# Minibinder design review: glutamyl-tRNA amidotransferase

The target is glutamyl-tRNA amidotransferase from a Marinimicrobia bacterium.

Target sequence: MIKLLQSKLKDEIKSGNKKNVIAYRNMIGKLKSQEIDSKSELTDDMCINILQKMAKQINDSIMQFKDGGRLDLVESEQNELDLIQSFLPKQLSSIEMKNIISEIINDNDANGISDLGKIMGLVMNKIQGKGDGKLASKIVKELLTQ

Starting binder: DDEEDEELEREAIEEFLRKMFELLAQEKKVKDELEAEEEEDEDGGGDSRRARELELQIIKAMMPALIRRYRRFIRFLQ

Backbone model:
């Protein structure tokens, strides 16, 4: 994974795409930092897990920049998120996400918005970066407040 | 090439500083408005004060997010 990202970074530097350069450096830096901490080469599964956590952090940043009215910063973060997601497993559709969330709600006898935190934890663990956390949160809220 | 890499690093640092100064200017503006509202509170206006305090909280939350985006590019943040 790291060598693939380093090769892609080199191409982006040559083409002068500053936004992609920032995104690749953030991915490579996070992976290399974890490789140093674990004192071993990362497997592709470990790299995917780290990139999934980065994607979650970027989604949080997008919400914060939207709340602050900084749509210029939202655009930059969205571009980084899209790039990271291109290295992640195929994303779940809205229909697939609704089915998974409905099953989790039924299996846990969840009722009402008071169960939001519990259900969100189970949903995020189940989808593991295969779905948009913001969309998942919206769907959970909708299904819990029917 | 190292020369292109150094120029891109410099540009990222400049972009970060510009964006961070914009957030700091927004924070100062809201703080100044809160101080002005304290002098006007004798006339009433608690909802306006709560809106300013929320706005300040939102601005402060954006700063760590901006730092995260540029951290790997900026040596003094690593």
């Amino acid at each position: 994974m790291i060598k693939l990202l380093q090769s892609k970074l080199k191409d982006e530097i040559k083409s002068g795409n500053k936004k992609n350069v920032i995104a690749y450096r953030n991915m490579i830096g996070k992976l290399k930092s974890q490789e140093i901490d674990s004192k071993s080469e990362l497997t592709d599964d470990m790299c995917i897990n780290i990139l999934q956590k980065m994607a979650k952090q970027i989604n949080d940043s997008i919400m914060q920049f939207k709340d602050g009215g900084r749509l210029d910063l939202v655009e930059s973060e969205q571009n980084e998120l899209d790039l990271i997601q291109s290295f992640l497993p195929k994303q779940l559709s809205s229909i697939e996400m609704k089915n998974i969330i409905s099953e989790i709600i039924n299996d846990n006898d969840a009722n009402g918005i008071s169960d939001l935190g519990k259900i969100m934890g189970l949903v995020m663990n189940k989808i593991q970066g295969k779905g948009d956390g913001k969309l998942a949160s919206k769907i959970v809220k909708e299904l819990l407040t029917q | 090439d190292d020369e292109e890499d150094e120029e891109l690093e410099r540009e990222a640092i400049e972009e970060f500083l510009r964006k961070m100064f914009e957030l700091l200017a927004q924070e100062k503006k809201v703080k100044d408005e809160l101080e002005a509202e304290e002098e006007e509170d004798e006339d009433g206006g608690g909802d306006s004060r709560r809106a300013r305090e929320l706005e300040l909280q939102i601005i402060k939350a954006m700063m760590p997010a901006l730092i995260r985006r540029y951290r790997r590019f900026i040596r003094f943040l690593q």

All structures and binding effects here are computed estimates that only experiments could confirm.

## Leucine in place of Arg69, serine in place of Phe73

This mutant is a far poorer predicted binder than the starting design, which remains the incumbent. Binder Arg69 forms a salt bridge with target Glu80, while binder Phe73 rests against the target's Val21, Ile22 and Arg25. The mutant cannot be placed reliably; losing either the charge or the hydrophobic ring could be responsible.

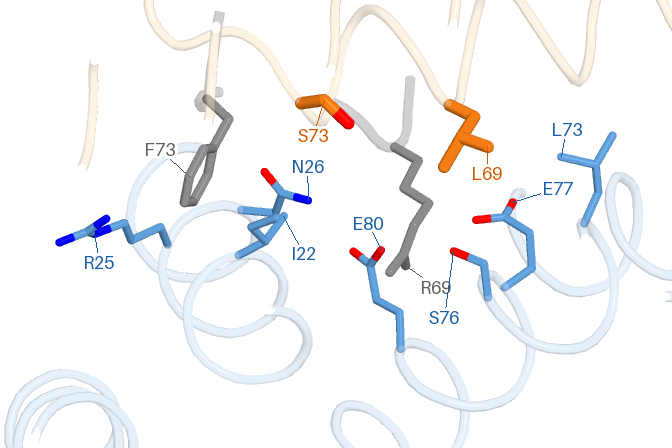
Leucine in place of Arg69 and serine in place of Phe73 (old side chains gray, new orange), with target Ile22, Arg25 and Glu80 (blue). These views use one predicted model apiece and draw its polar contacts as dashes; the text goes by what most predictions agree on, which may be fewer bonds.

## Arginine in place of Lys19, alanine in place of Glu22

The modelled interaction gets much weaker. In the incumbent, Lys19 and Glu22 pair with target Asp72 and Arg70, respectively. No dependable arrangement emerges for the mutant, but keeping a positive charge near target Arg70 while removing its acidic partner is plausibly unfavorable.

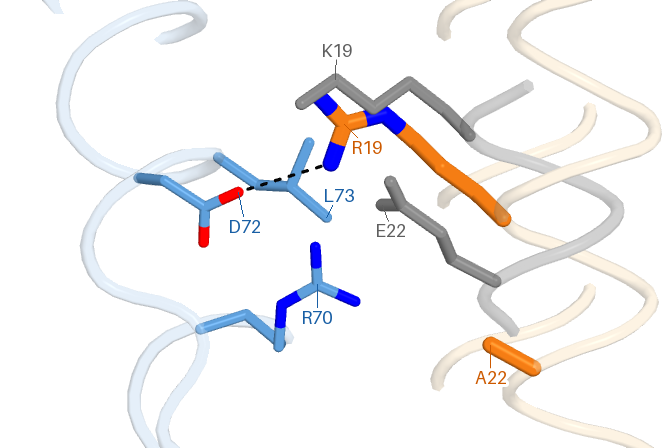
Arginine in place of Lys19 and alanine in place of Glu22, with target Arg70, Asp72 and Leu73.

## Isoleucine in place of Lys19, glutamine in place of Arg71

These mutations are predicted to be advantageous, and both carry forward. Binder Ile19 keeps lysine's contact with target Leu73, giving up the bridge to target Asp72 but also removing a like charge beside target Arg70. Binder Gln71 only grazes target Asn26, where arginine had no steady contact. Hydrophobic contact without repulsion may explain the gain, though neither mutation is tested alone.

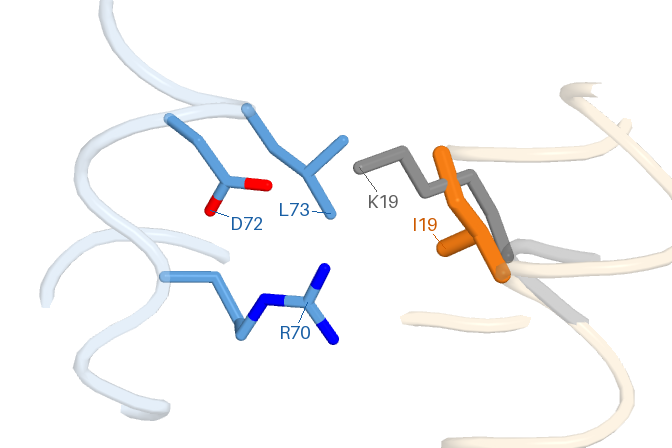
Isoleucine in place of Lys19, with target Arg70, Asp72 and Leu73.

## Glutamate in place of Asp5, methionine in place of Phe73

The modelled interaction gets stronger, making this mutant the incumbent. Binder Glu5 retains aspartate's contact with target Ile13 and its salt bridge to target Arg25. Binder Met73 keeps the target's Ile22 and Arg25 and recovers Val21, which phenylalanine had lost in the previous step. A flexible chain may fit this patch better, but the two mutations share the credit.

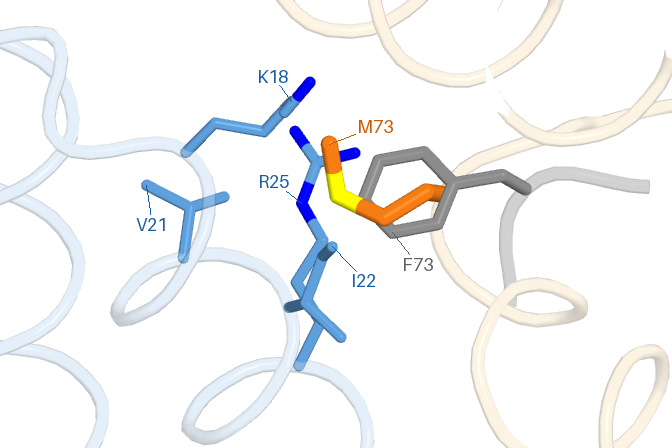
Methionine in place of Phe73, with target Val21, Ile22 and Arg25.

## Threonine in place of Leu8, glycine in place of Arg72

The pair is predicted to be tolerated, without displacing the incumbent. Binder Thr8 loses leucine's contacts with target Ile13, Gly16, Lys18 and Val21. Glycine exchanges arginine's packing against target Arg25, Asn26 and Gly29 for a backbone hydrogen bond to Asn26. Target Lys18 switches its salt bridge from binder Glu15 to Glu11. The contacts do not explain why so much lost packing costs so little.

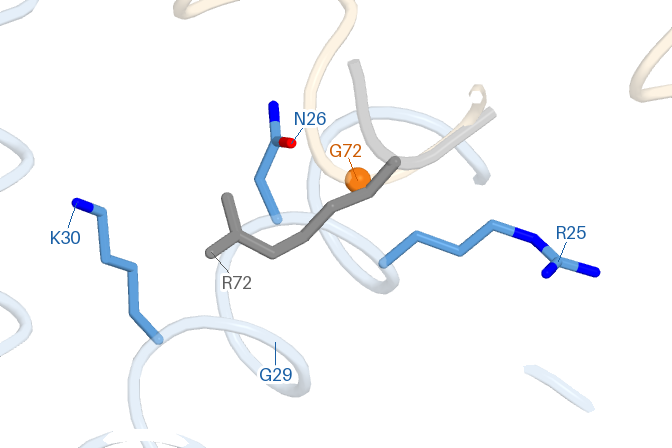
Glycine in place of Arg72, with target Arg25, Asn26 and Gly29.

## Phenylalanine in place of Leu23, tyrosine in place of Arg69

A much poorer predicted binder results. Binder position 23 only brushes target Arg70 with either side chain. Tyrosine lies against target Phe65, Leu73, Ser76 and Glu77, but lacks arginine's salt bridge to Glu80, and the binder shifts. Aromatic packing appears to be an inadequate substitute for charge on this acidic surface.

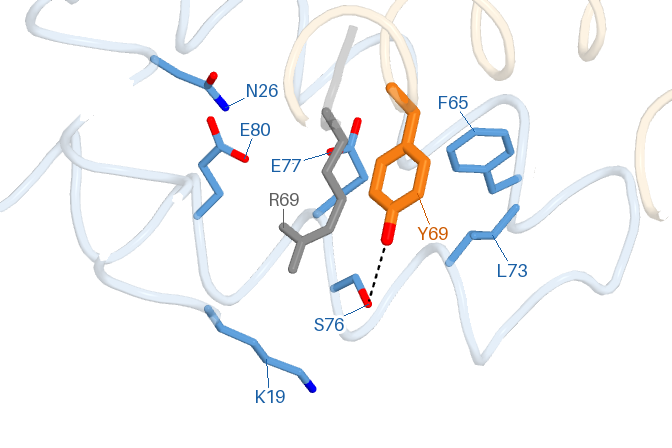
Tyrosine in place of Arg69, with target Phe65, Ser76 and Glu80.

## Alanine in place of Glu9, tyrosine in place of Arg69

This combination is predicted to be severely damaging. Binder position 9 has no steady contact before or after. Tyrosine again forfeits the bridge to target Glu80, and binder Arg72 picks up target Glu77 and Glu80 in a shifted complex. Two similar losses with different companion mutations point to the replacement of Arg69.

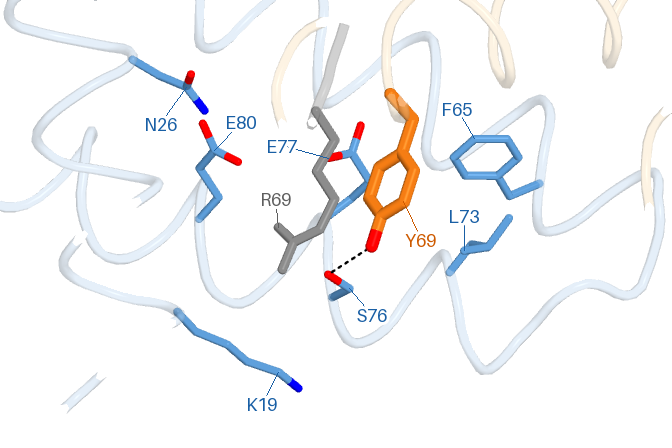
Tyrosine in place of Arg69, with target Leu73, Glu77 and Glu80.

## Alanine in place of Glu9, tyrosine in place of Ile19

Relative to the incumbent, the modelled interaction is far weaker. Tyrosine still meets target Leu73 and alanine now touches target Arg25, but the binder moves and its Leu8 leaves target Ile13 and Gly16. The ring may be too bulky for isoleucine's site, although alanine could contribute.

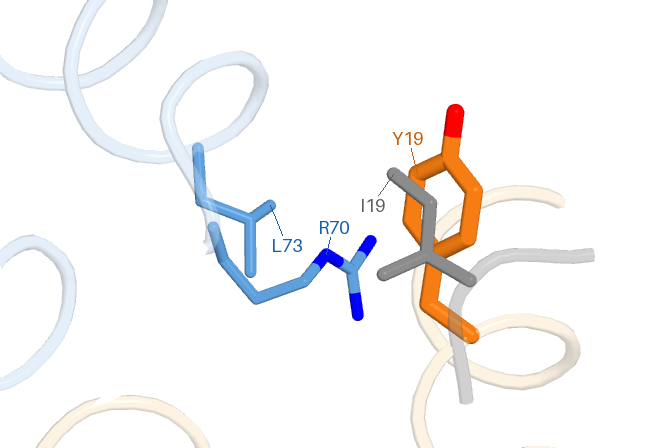
Tyrosine in place of Ile19, with target Arg70 and Leu73.

## Glycine in place of Leu8, tyrosine in place of Arg72

Predicted binding is about unchanged, so the incumbent stays. Glycine loses all of leucine's contacts, while tyrosine keeps arginine's and adds target Lys30. Binder Glu11 again takes over target Lys18 from binder Glu15. Neither Leu8 nor Arg72 seems indispensable to the binder, at least when they change together.

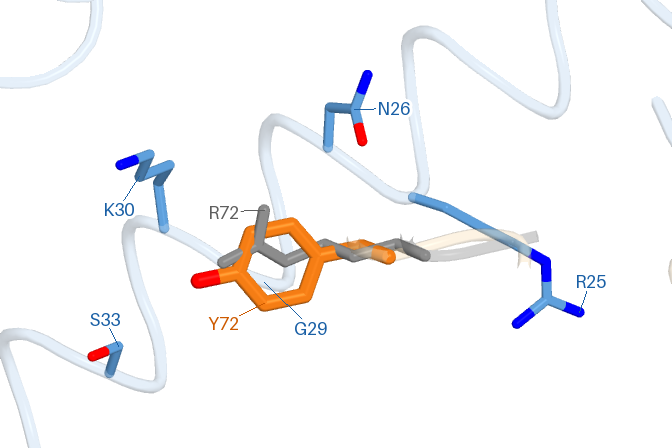
Tyrosine in place of Arg72, with target Arg25, Asn26, Gly29 and Lys30.

## Glutamine in place of Arg69, lysine in place of Arg72

The mutant is a far poorer predicted binder. Glutamine hydrogen-bonds to the backbone of target Leu73 and touches Glu77, abandoning arginine's links to target Ile22, Asn26, Ser76 and Glu80. Binder Lys72 bridges to both glutamates without rescuing the design, suggesting that the position of the positive charge matters.

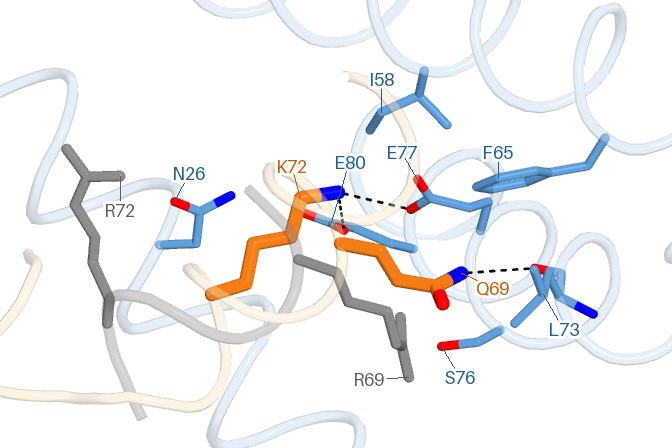
Glutamine in place of Arg69 and lysine in place of Arg72, with target Leu73, Glu77 and Glu80.

## Arginine in place of Glu4, valine in place of Ile58

The modelled interaction holds roughly steady, and neither mutation is adopted. Arginine rests against target Ile13, which glutamate only skimmed. Valine preserves the contact with target Asp67, so isoleucine's extra carbon appears unnecessary there.

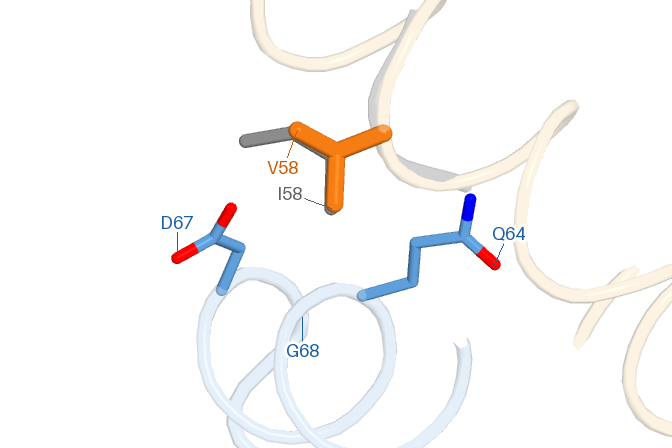
Valine in place of Ile58, with target Gln64, Asp67 and Gly68.

## Valine in place of Glu15, serine in place of Ala61

Together these are predicted to be highly damaging. Valine cannot maintain glutamate's salt bridge with target Lys18, and serine makes only glancing contact with target Gln64, against which alanine sat. The binder shifts. The lost charge is a plausible cause, though both new residues also favor helices less than those they replace.

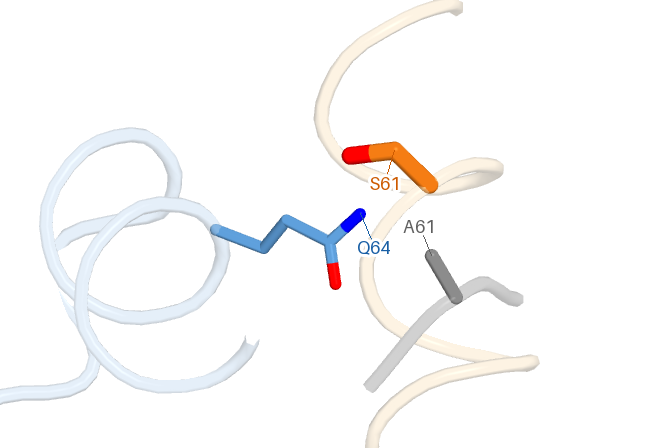
Serine in place of Ala61, with target Gln64.

## Glutamine in place of Leu8, arginine in place of Glu15

Here the modelled interaction weakens sharply. In the shifted complex, glutamine trades leucine's packing for a hydrogen bond to target Arg25, and arginine finds no steady partner. Since other replacements of binder Leu8 are tolerated, reversing the charge that paired with target Lys18 is the likelier cause.

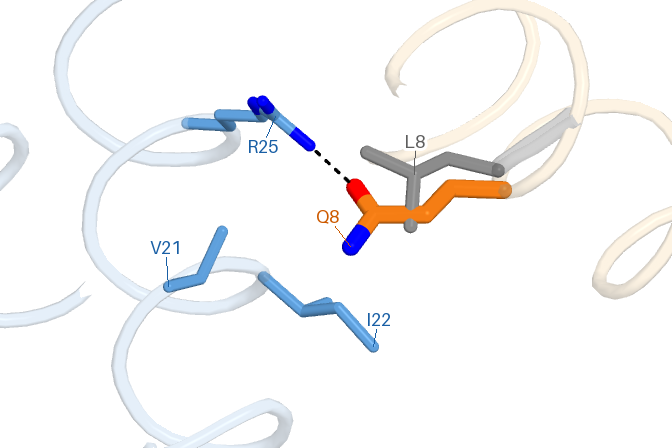
Glutamine in place of Leu8, with target Val21, Ile22 and Arg25 and the old binder overlaid on the new pose.

## Glutamine in place of Ile19, leucine in place of Arg69

This is a much poorer predicted binder than the incumbent. Glutamine swaps packing against target Leu73 for a hydrogen bond to target Arg70. Leucine scarcely reaches target Leu73, Ser76 and Glu77 and offers Glu80 no charge. The binder moves, consistent with its Arg69 acting as an anchor.

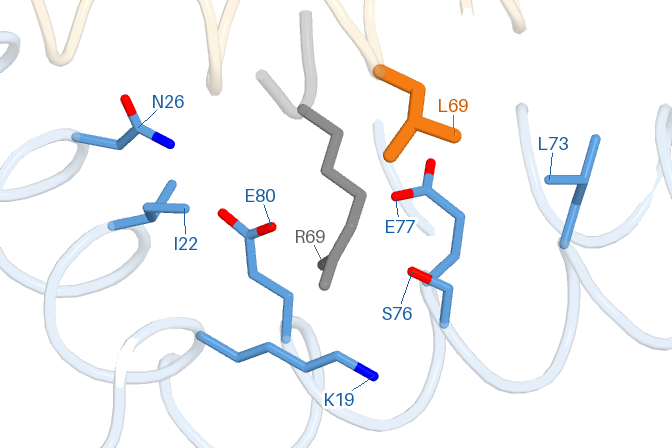
Leucine in place of Arg69, with target Leu73, Ser76, Glu77 and Glu80.

## Methionine in place of Ile58, threonine in place of Arg69

The predicted damage is large. With no reliable placement of the mutant, it is unclear whether methionine keeps isoleucine's contact with target Asp67. Threonine is short and neutral, so losing the bridge to target Glu80 is again a reasonable suspect.

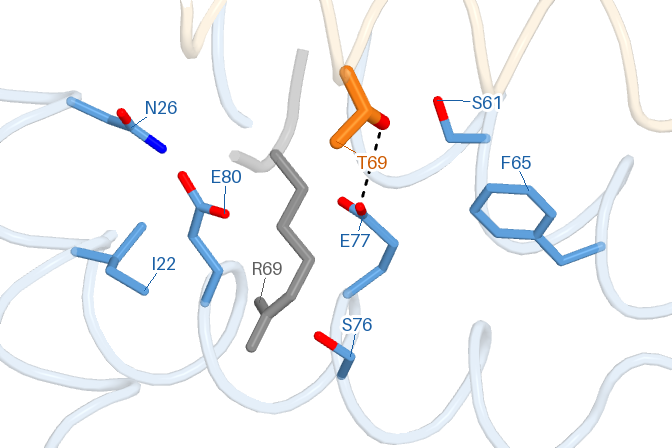
Threonine in place of Arg69, with target Ile22, Ser76 and Glu80.

## Phenylalanine in place of Glu5, histidine in place of Glu15

The modelled interaction becomes far weaker. Phenylalanine contacts target Ile13, Val21 and Arg25, while histidine merely brushes target Leu73 in a repositioned complex. The salt bridges to target Arg25 and Lys18 both disappear, and the added packing apparently cannot compensate.

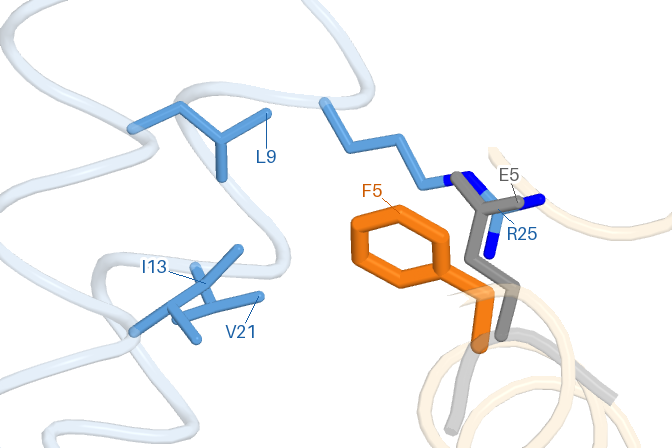
Phenylalanine in place of Glu5, with target Ile13, Val21 and Arg25 and the old binder overlaid on the new pose.

## Tyrosine in place of Leu8, glutamine in place of Glu15

These mutations are predicted to be damaging. Tyrosine leaves leucine's patch for target Arg25, and glutamine loses the bridge to target Lys18. Glutamine resembles glutamate in shape, which hints that charge matters, although tyrosine's effect cannot be separated.

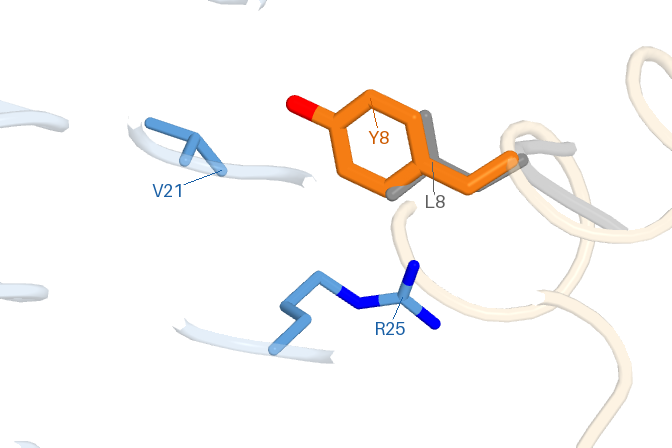
Tyrosine in place of Leu8, with target Val21 and Arg25 and the old binder overlaid on the new pose.

## Leucine in place of Glu11, arginine in place of Glu22

The mutant is a poorer predicted binder. Binder Glu11 lightly touched target Lys18, and binder Glu22 paired with target Arg70; neither replacement holds a steady contact, and the complex shifts. Turning Arg70's partner into a like charge probably contributes.

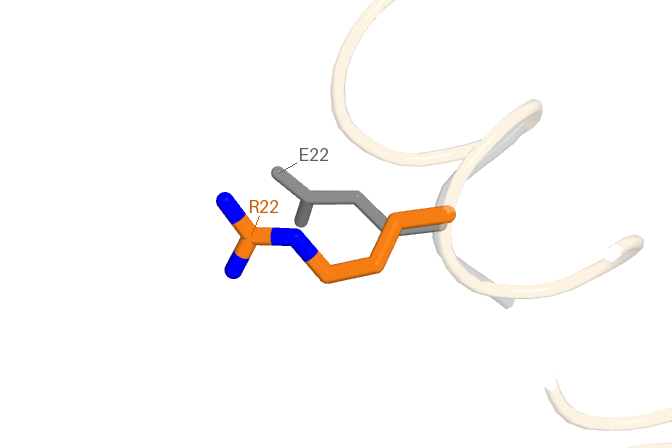
Arginine in place of Glu22, with the old binder overlaid on the new pose and no target residue near enough to draw.

## The final design and what the predictions favor

The best design carries glutamate in place of Asp5, isoleucine in place of Lys19, glutamine in place of Arg71 and methionine in place of Phe73. It is a far better predicted binder than the start, with a confidently modelled interface.

Final binder: DDEEEEELEREAIEEFLRIMFELLAQEKKVKDELEAEEEEDEDGGGDSRRARELELQIIKAMMPALIRRYQRMIRFLQ

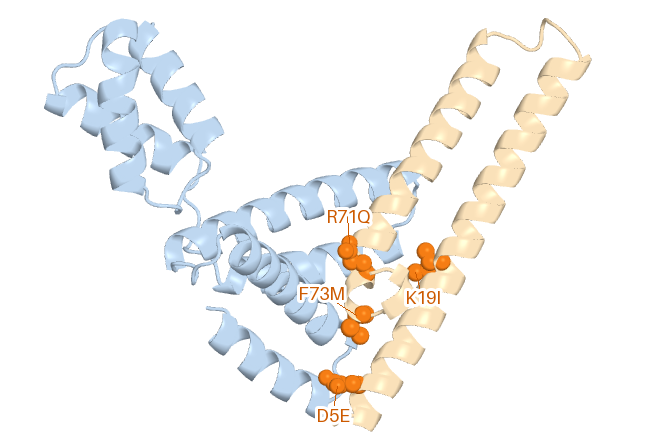
The final complex, with the target pale blue, the binder pale orange and mutated side chains as orange spheres.

On the binder's second helix, the predictions favor arginine at 69, which joins Arg68 in facing the target's acidic Glu77 and Glu80 patch. Hydrophobic side chains flank them: binder Met73 against target Val21 and Ile22, and binder Met62 and Ala65 against target Phe65. On the first helix, they favor a compact hydrophobic residue at 19 against target Leu73, and acids at 5, 15 and 22 facing target Arg25, Lys18 and Arg70, respectively.

Binder positions 4, 8, 58 and 72 accept some variation. Every mutation comes paired with another, so individual roles remain inferences, but the predictions argue against replacing the binder's Arg69, putting tyrosine at 19, or neutralizing or reversing Glu15 or Glu22.